Client: The site on this target has a distinctive tyrosine, set in a loop just beyond a short strand. The protein is a putative bacterial pterin-4-alpha-carbinolamine dehydratase, and the starting design is an 82-residue minibinder.

Target sequence: MPNPLNEKEISEALTHLPGWSYDDSKITKKYHFKHFKEAMSFIIRVGFEAEAANHHPTIKNTYNIVKISLNTHDADNKVTNHDIDLAKTIEHFCWTDKA

Starting binder: MDEFDRKILRLVEQQLRRAGLPSEREMRRVSLDIELGSAETPRGRVLRTTLRFAAGNVPARRAAEVRAVVFAGQEVRLEPVQ

Backbone model:
Amino acid sequence: MPNPLNEKEISEALTHLPGWSYDDSKITKKYHFKHFKEAMSFIIRVGFEAEAANHHPTIKNTYNIVKISLNTHDADNKVTNHDIDLAKTIEHFCWTDKA
Amino acid sequence: MDEFDRKILRLVEQQLRRAGLPSEREMRRVSLDIELGSAETPRGRVLRTTLRFAAGNVPARRAAEVRAVVFAGQEVRLEPVQ
């Protein structure tokens, strides 16, 4: 059973995750892409990383905007290090076509 | 953008052209709920992405078409065949 993080631990982790916020027992970030194809490509890459981590985000997409939300079902739908680690992985690759 | 991201983008572009999705203007009115998962195949575990249209005019069948072709075109396995 992964241990839920307290608010202080979450706040500290978010200092290293630009644009991520904590609310409603989850961490969330909206990503803005140039076109729909880049947003879709990002979602698919997130899918490969989520499967590799065996941890899956909630994803909502409106054209060029992708909202990623993370918490852990097995931790009473609270934020754990699994959520933080996946968010870090996503941040590592997320700007492949935005420069 | 790494080599894997470039491959994904190219396949998405190909599938979007084949699927005949609505213009950019029309797609701005569409919202998608996206489910991620995997499936076992004789060649190994593969990524399965199901796109559901939560709002807008795009039929759900286009989400299934994108999912099916992207996975097939990748032939990328999360767990290679042992």
């Amino acid at each position: 059973m992964p241990n839920p993080l307290n608010e202080k631990e979450i706040s500290e982790a978010l200092t290293h995750l630009p644009g991520w916020s904590y609310d409603d027992s989850k961490i969330t970030k909206k990503y803005h892409f140039k076109h729909f194809k880049e947003a879709m490509s990002f979602i698919i890459r997130v899918g490969f990383e989520a499967e590799a981590a065996n941890h899956h985000p909630t994803i909502k997409n409106t054209y060029n905007i992708v909202k990623i939300s993370l918490n852990t079902h097995d931790a009473d739908n609270k934020v754990t290090n699994h959520d933080i680690d996946l968010a870090k992985t996503i941040e590592h690759f997320c700007w492949t076509d935005k420069a | 953008m790494d080599e894997f991201d470039r491959k994904i983008l190219r396949l998405v572009e190909q599938q979007l052209r084949r699927a005949g999705l609505p213009s950019e203007r029309e797609m701005r009115r569409v919202s998608l709920d996206i489910e991620l998962g995997s499936a076992e195949t004789p060649r190994g575990r593969v990524l399965r992405t199901t796109l559901r249209f939560a709002a807008g005019n795009v039929p759900a069948r286009r989400a299934a078409e994108v999912r099916a072709v992207v996975f097939a075109g990748q032939e990328v396995r999360l767990e290679p065949v042992q």

Consultant: That is target Tyr63, and the site also takes in the strand and a helical surface running from Phe36 to Glu51. All structures and binding outcomes here are computed rather than measured, so they may be mistaken.

Client: Call the best design so far the template. The first candidate makes the binder edits p.Gly37His and p.Ser38Arg in strand 1. Gly37 grazes target Glu51, while Ser38 hydrogen-bonds to it through both backbone and side chain. How would you characterise the outcome?

Consultant: Binding is predicted to be impaired, and no reliable bound arrangement emerges. Arginine might seem a natural partner for glutamate, but two bulky replacements may crowd a spot suited to small residues.

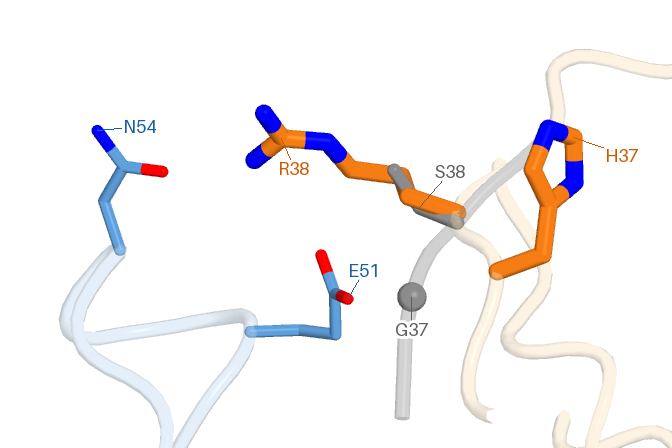
Edits p.Gly37His and p.Ser38Arg near target Glu51 and Asn54, with old side chains gray, new ones orange and target residues blue. Here and below, any dashes link polar atoms that lie close in one sampled model; only those that persist from model to model count as bonds in the text.

Client: Take p.Phe4Lys in helix 1 with p.Glu24Phe in helix 2. Phe4 rests against target Arg45 and Phe48, and Glu24 touches and hydrogen-bonds to target Tyr63. Would this candidate outcompete the template?

Consultant: No, it is expected to lose, and its placement is uncertain. It gives up an aromatic contact and a hydrogen-bond acceptor, and either loss could be responsible.

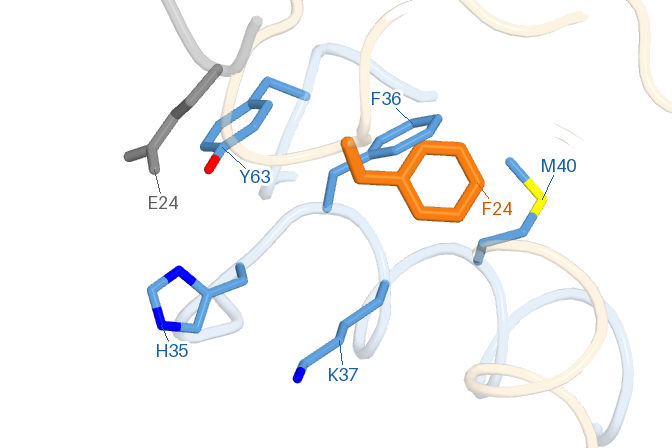
Edit p.Glu24Phe, laid onto the template's pose, with target His35, Phe36, Lys37, Met40 and Tyr63.

Client: What do you expect from p.Leu21Ala with p.Glu24Leu? Leu21, in a loop, only brushes target Phe36, and Glu24 has that bond to target Tyr63.

Consultant: Predicted binding is likely impaired, with no dependable pose. Neither leucine nor phenylalanine can keep the side-chain hydrogen bond, which suggests it matters, although both replacements come with another edit.

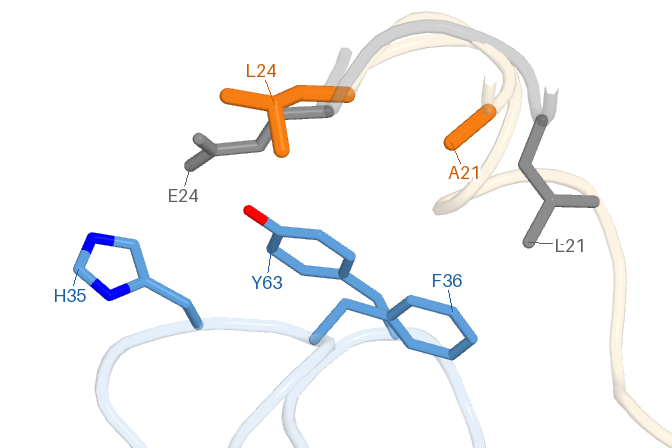
Edits p.Leu21Ala and p.Glu24Leu beside target His35, Phe36 and Tyr63.

Client: Binder Met27, in helix 2, lies against target Phe36 and Tyr63. With p.Met27Leu, would the complex be more or less stable?

Consultant: About equally stable in the model, so the template keeps methionine. Leucine meets the same two rings, and apparently either hydrophobic side chain fills the space.

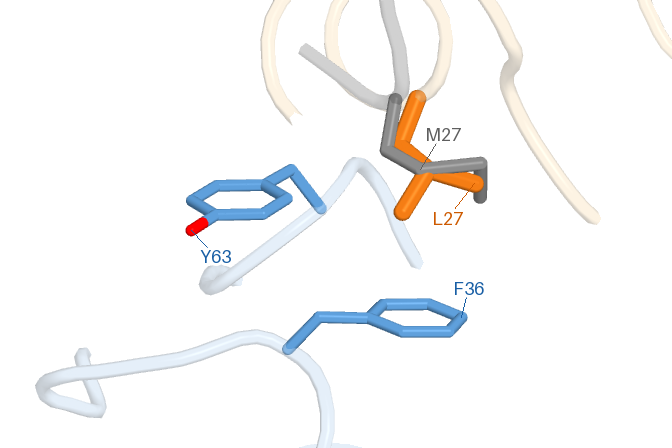
Edit p.Met27Leu with target Phe36 and Tyr63.

Client: Its neighbour Arg28 also leans on target Tyr63. Characterise the outcome of p.Arg28Glu.

Consultant: Impaired binding is predicted, without a trustworthy pose. This lone edit points directly at position 28. Arginine's long chain and flat, positive tip probably suit an aromatic ring better than a shorter, negative side chain does.

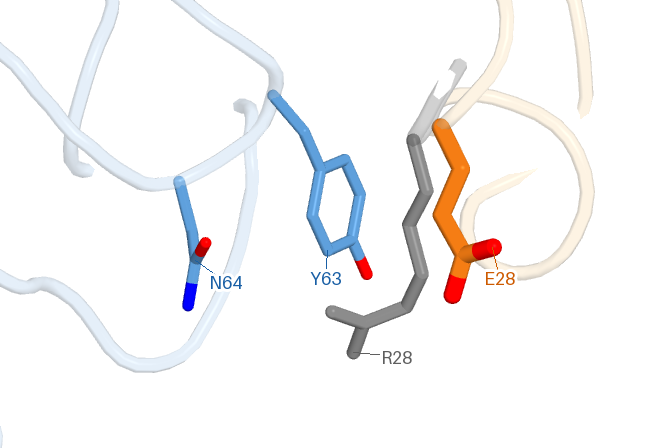
Edit p.Arg28Glu near target Tyr63 and Asn64.

Client: In binder strand 1, Leu32 makes a backbone hydrogen bond with target Asn61. Would p.Leu32Tyr outcompete the template?

Consultant: Yes, the prediction is that it would, and it becomes the template. Tyr32 contacts target Phe36 and Asn61, and hydrogen-bonds to Asn61 and the Tyr63 backbone. The binder shifts, gaining contacts with target His35, Phe36 and Ile43 while losing its salt bridge to Lys60 and backbone bond to Ile59. A ring with a polar tip seems to suit this boundary between hydrophobic and polar surface.

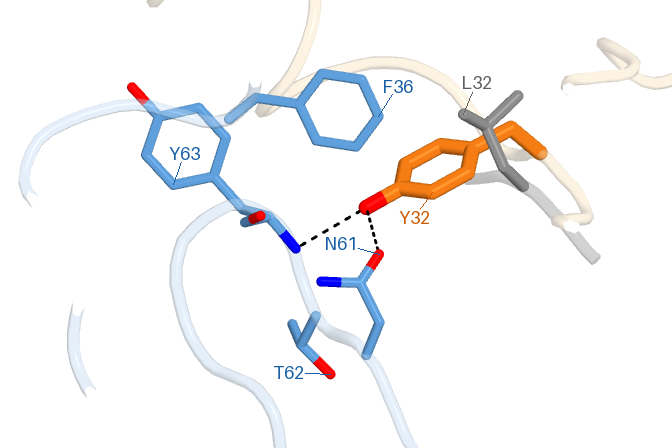
Edit p.Leu32Tyr, with the old binder laid onto the new pose, among target Phe36, Asn61, Thr62 and Tyr63.

Client: Consider p.Tyr32Phe, p.Ser38Gly and p.Ala55Pro. Tyr32 has the contacts you describe, Ser38 bonds to target Glu51, and loop residue Ala55 has no regular partner on the target. What is the expected outcome?

Consultant: Likely impaired relative to the template, as predicted, and no clear pose results. Two hydrogen-bonding hydroxyls disappear, which is a plausible cause, but this candidate cannot separate them from the proline.

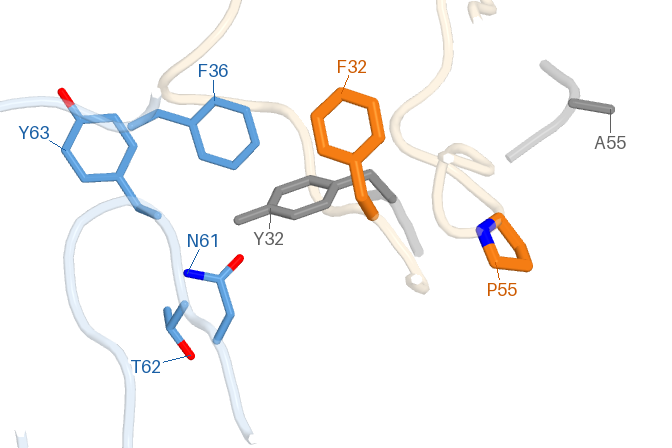
Edits p.Tyr32Phe and p.Ala55Pro, laid onto the template's pose, with target Phe36, Asn61, Thr62 and Tyr63.

Client: Would p.Met27Val with p.Ala72Leu make the complex more or less stable? Met27 meets target Phe36 and Tyr63, while Ala72, in a loop, makes no lasting target contact.

Consultant: Less stable, by prediction. Val27 still reaches both rings, Leu72 finds no partner, and binder Ile34 trades target Phe36 for Met40. The contacts hardly explain the loss, though valine's branched shape is generally less comfortable in a helix.

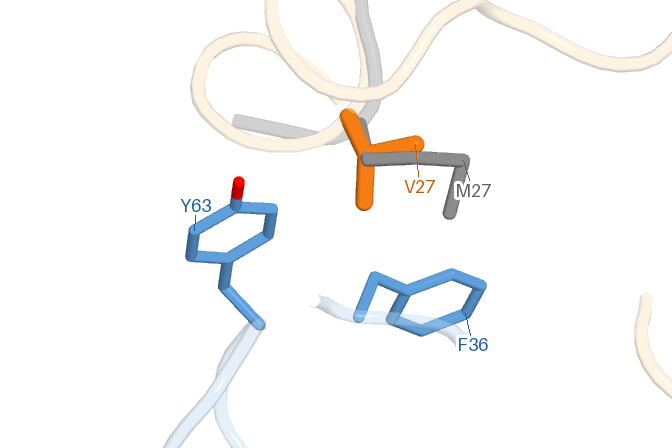
Edit p.Met27Val with target Phe36 and Tyr63.

Client: Characterise p.Arg18Lys, p.Met27Leu and p.Gly73Lys together. Arg18 in helix 1 has no consistent target contact, Met27 has its two rings, and loop residue Gly73 skims target Phe48.

Consultant: Predicted binding is impaired. Leu27 keeps both rings and Lys73 forms a salt bridge with target Glu49, but contacts elsewhere with target His35, Phe36 and Ile43 drop away as one with Ile59 appears. Since p.Met27Leu alone is neutral on the earlier template, the lysines are the likelier cause.

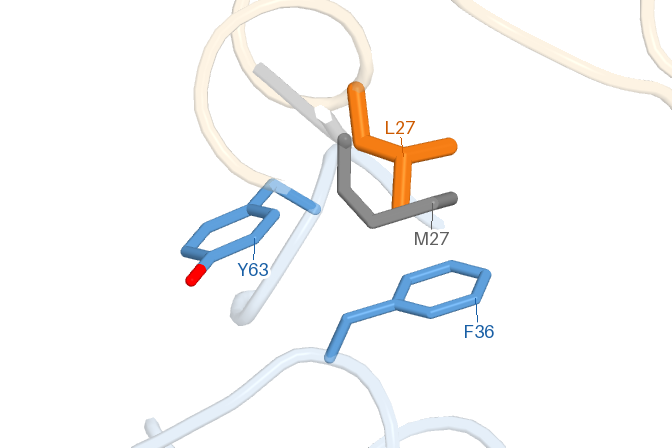
Edit p.Met27Leu beside target Phe36 and Tyr63.

Client: Now take p.Tyr32Phe and p.Ser38Gly without the proline. Tyr32 bonds to target Asn61 and Tyr63, and Ser38 to target Glu51. Would this pair outcompete the template?

Consultant: No, it is predicted to lose, again with an unresolved pose. These two edits suffice for the setback, perhaps through lost hydrogen bonds or glycine loosening the strand.

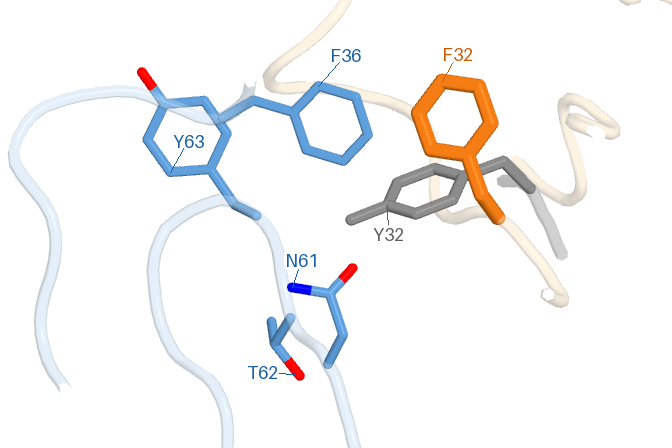
Edit p.Tyr32Phe, laid onto the template's pose, with target Phe36, Asn61, Thr62 and Tyr63.

Client: What should I expect from p.Ser38Asn with p.Thr49Ser? Ser38 bonds to target Glu51, and Thr49 in strand 2 sits against target Ile44.

Consultant: The model suggests impaired binding and offers no firm pose. Asparagine may not match serine's bonding geometry, and Ser49 lacks a methyl group to offer the isoleucine. Every candidate so far that replaces Ser38 fares worse, though none changes it alone.

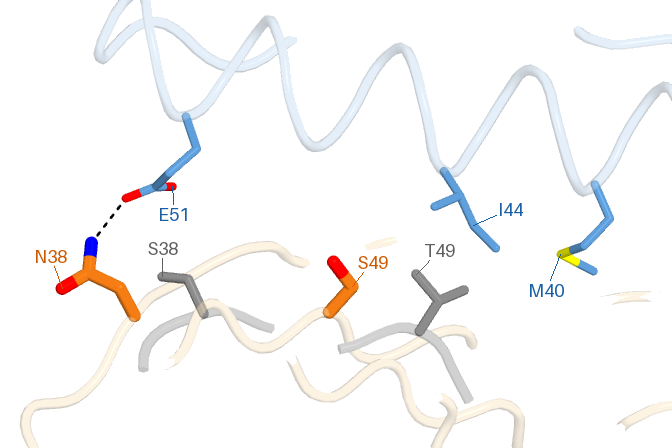
Edits p.Ser38Asn and p.Thr49Ser with target Met40, Ile44 and Glu51.

Client: Suppose p.Ala55Pro goes in with p.Arg67Leu. Neither loop residue Ala55 nor Arg67 in helix 3 holds a target contact. More or less stable?

Consultant: More stable as modelled, and both edits join the template. Leu67 nestles against target Met40 and Ile44, while Pro55 has no steady partner. The pose shifts: binder Val30 gains target Phe36 and a backbone bond with Tyr63, and binder Ser31 bonds to target Thr62, though a few other contacts lapse. Putting a hydrophobic residue in place of a charge beside that greasy patch is a plausible explanation, but the proline may contribute.

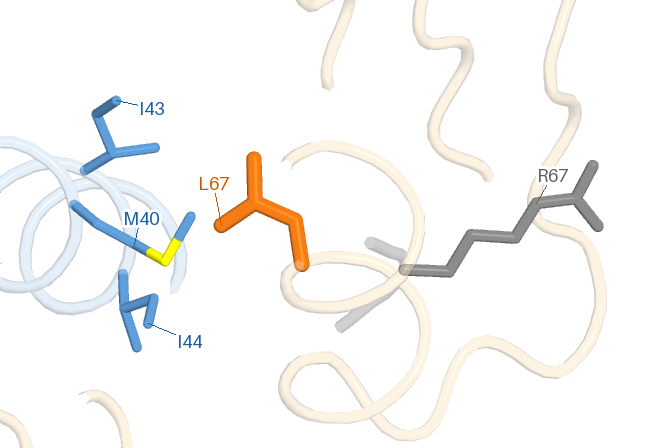
Edit p.Arg67Leu, with the old binder laid onto the new pose, near target Met40, Ile43 and Ile44.

Client: Binder Leu78, in strand 3, has no persistent target contact in this template. Would p.Leu78Phe outcompete it?

Consultant: Plausibly not; the predictions look evenly matched, so leucine stays. Phe78 does not engage the target either, so its extra bulk seems to go unused.

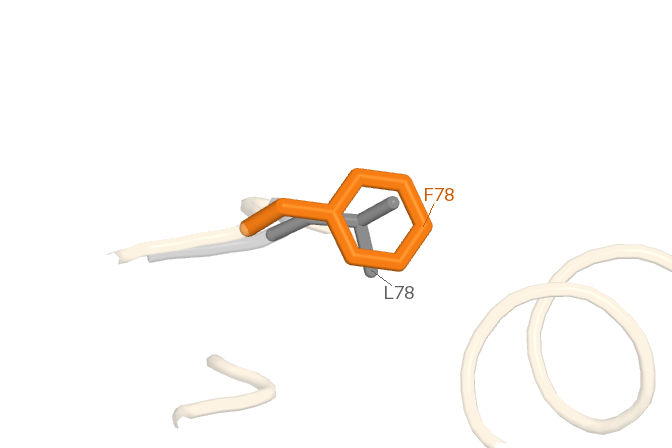
Edit p.Leu78Phe, with no target residue close enough to draw.

Client: Give me the expected outcome of p.Val12Thr with p.Phe71Val. Val12 in helix 1 touches target Lys37, Met40 and Ser41, and Phe71 in helix 3 covers target Ile44 and Gly47.

Consultant: Binding is expected to fall below the template's. Thr12 retains Met40 and hydrogen-bonds to Ser41, but Val71 scarcely reaches Ile44. The new polar bond probably fails to repay the lost hydrophobic coverage.

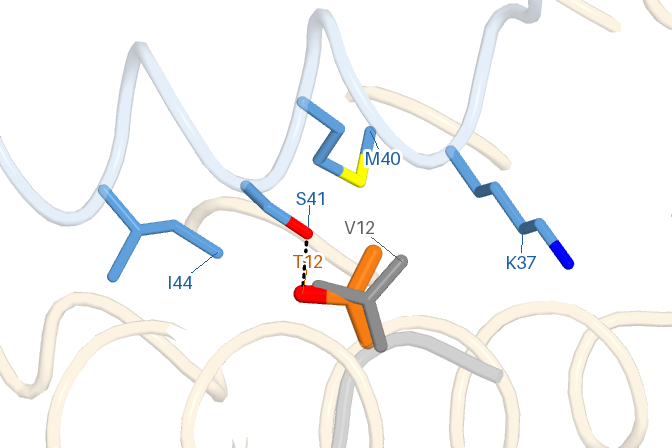
Edit p.Val12Thr among target Lys37, Met40, Ser41 and Ile44.

Client: How would p.Thr49Ile with p.Gln74His affect the complex's stability? In the current pose, neither Thr49 nor loop residue Gln74 keeps in touch with the target.

Consultant: It is computed to be more stable, and both edits are carried forward. Neither new residue makes a steady contact, so there is no direct explanation. The effect may be indirect: binder Leu16 gains target Lys37, binder Leu47 gains target Glu51, and binder Phe71 moves from target Gly47 to Phe48.

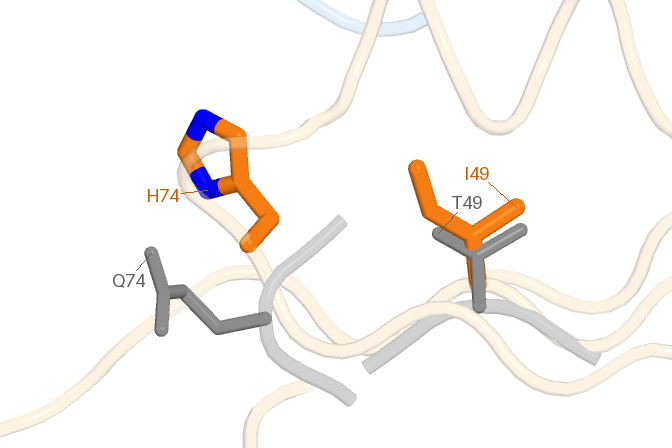
Edits p.Thr49Ile and p.Gln74His, with no target residue near enough to draw.

Client: Characterise p.Gln15Ala, p.Met27Leu and p.Ser31Thr. Gln15 in helix 1 has no regular target partner, Met27 lies against target Phe36 and Tyr63, and Ser31 in strand 1 bonds to target Thr62.

Consultant: Improved binding is predicted, making this the template. Ala15 has no steady contact, Leu27 keeps both rings, and Thr31 only brushes target Lys60, Asn61 and Thr62. Binder Tyr32 gains packing against target Phe36 and Met40 while losing a hydrogen bond to Asn61, and binder Arg45 loses a salt bridge to target Glu51. Better hydrophobic fit may outweigh the polar losses, but no single edit can take the credit.

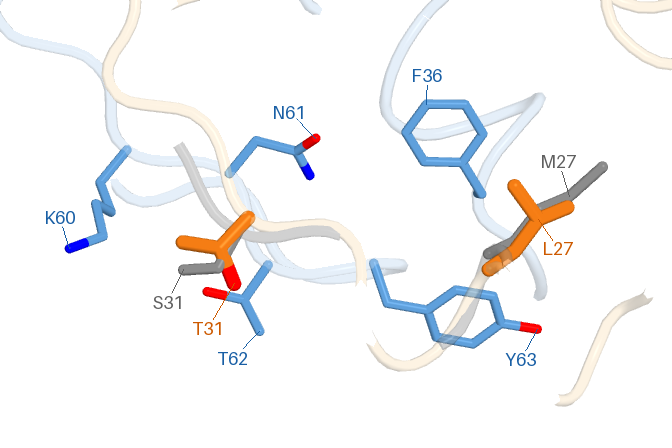
Edits p.Met27Leu and p.Ser31Thr with target Phe36, Lys60, Asn61, Thr62 and Tyr63.

Client: Consider p.Ile8Met, p.Ile49Asn and p.Glu75Arg. Ile8 in helix 1 contacts target Ser41, Ile44 and Arg45, Ile49 now touches target Ile44, and loop residue Glu75 rests on target Phe48. Would this candidate outcompete the template?

Consultant: No, it is predicted to lose by a wide margin. Met8 keeps only Ile44, and Asn49 and Arg75 both disengage. Binder Val30 and Tyr32 also lose target Phe36, and Val30 loses its backbone bond to target Tyr63. Thinner packing on the target's helical surface may unsettle the wider interface, though each edit's share is unknown.

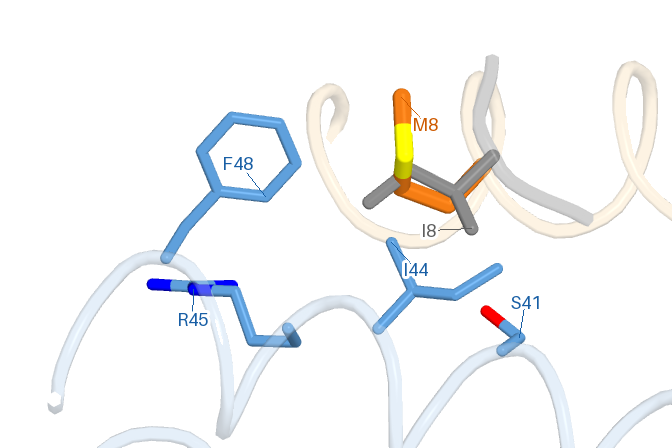
Edit p.Ile8Met near target Ser41, Ile44, Arg45 and Phe48.

Client: Which design comes out best overall?

Consultant: The one carrying p.Gln15Ala, p.Met27Leu, p.Ser31Thr, p.Leu32Tyr, p.Thr49Ile, p.Ala55Pro, p.Arg67Leu and p.Gln74His. It is predicted to bind far better than the start, with a confidently modelled interface.

Final binder: MDEFDRKILRLVEQALRRAGLPSERELRRVTYDIELGSAETPRGRVLRITLRFAPGNVPARRAAEVLAVVFAGHEVRLEPVQ

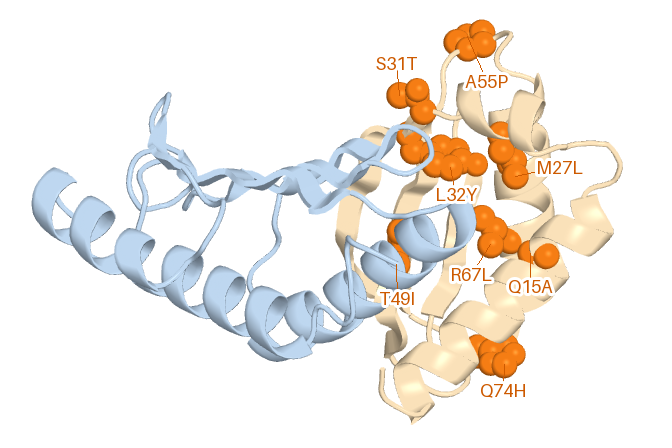
The whole final complex, with the target pale blue, the binder pale orange and side chains that differ from the start as orange spheres.

Client: What does this target want from a binder?

Consultant: The predictions favor broad hydrophobic coverage of its helical surface. Binder Val12, Leu51 and Leu67 cover target Met40; binder Ile8, Ile49, Phe71 and Leu78 cover target Ile44; and binder Phe4, Leu47 and Val76 meet target Phe48. Acidic binder residues complement the target's positive charges, pairing Asp2 and Asp5 with Arg45, Glu13 with Lys37, and Asp33 with Lys60.

Around target Phe36 and Tyr63, they favor a binder with tyrosine at 32, glutamate at 24, leucine or methionine at 27, and arginine at 28. Backbone bonds from binder positions 30, 32 and 34 secure target Tyr63, Asn61 and Ile59.

They disfavor glutamate at binder position 28. With less certainty, because those edits come in groups, they also disfavor replacing Ser38, making position 24 hydrophobic, shrinking Phe71, or making positions 12 and 49 more polar.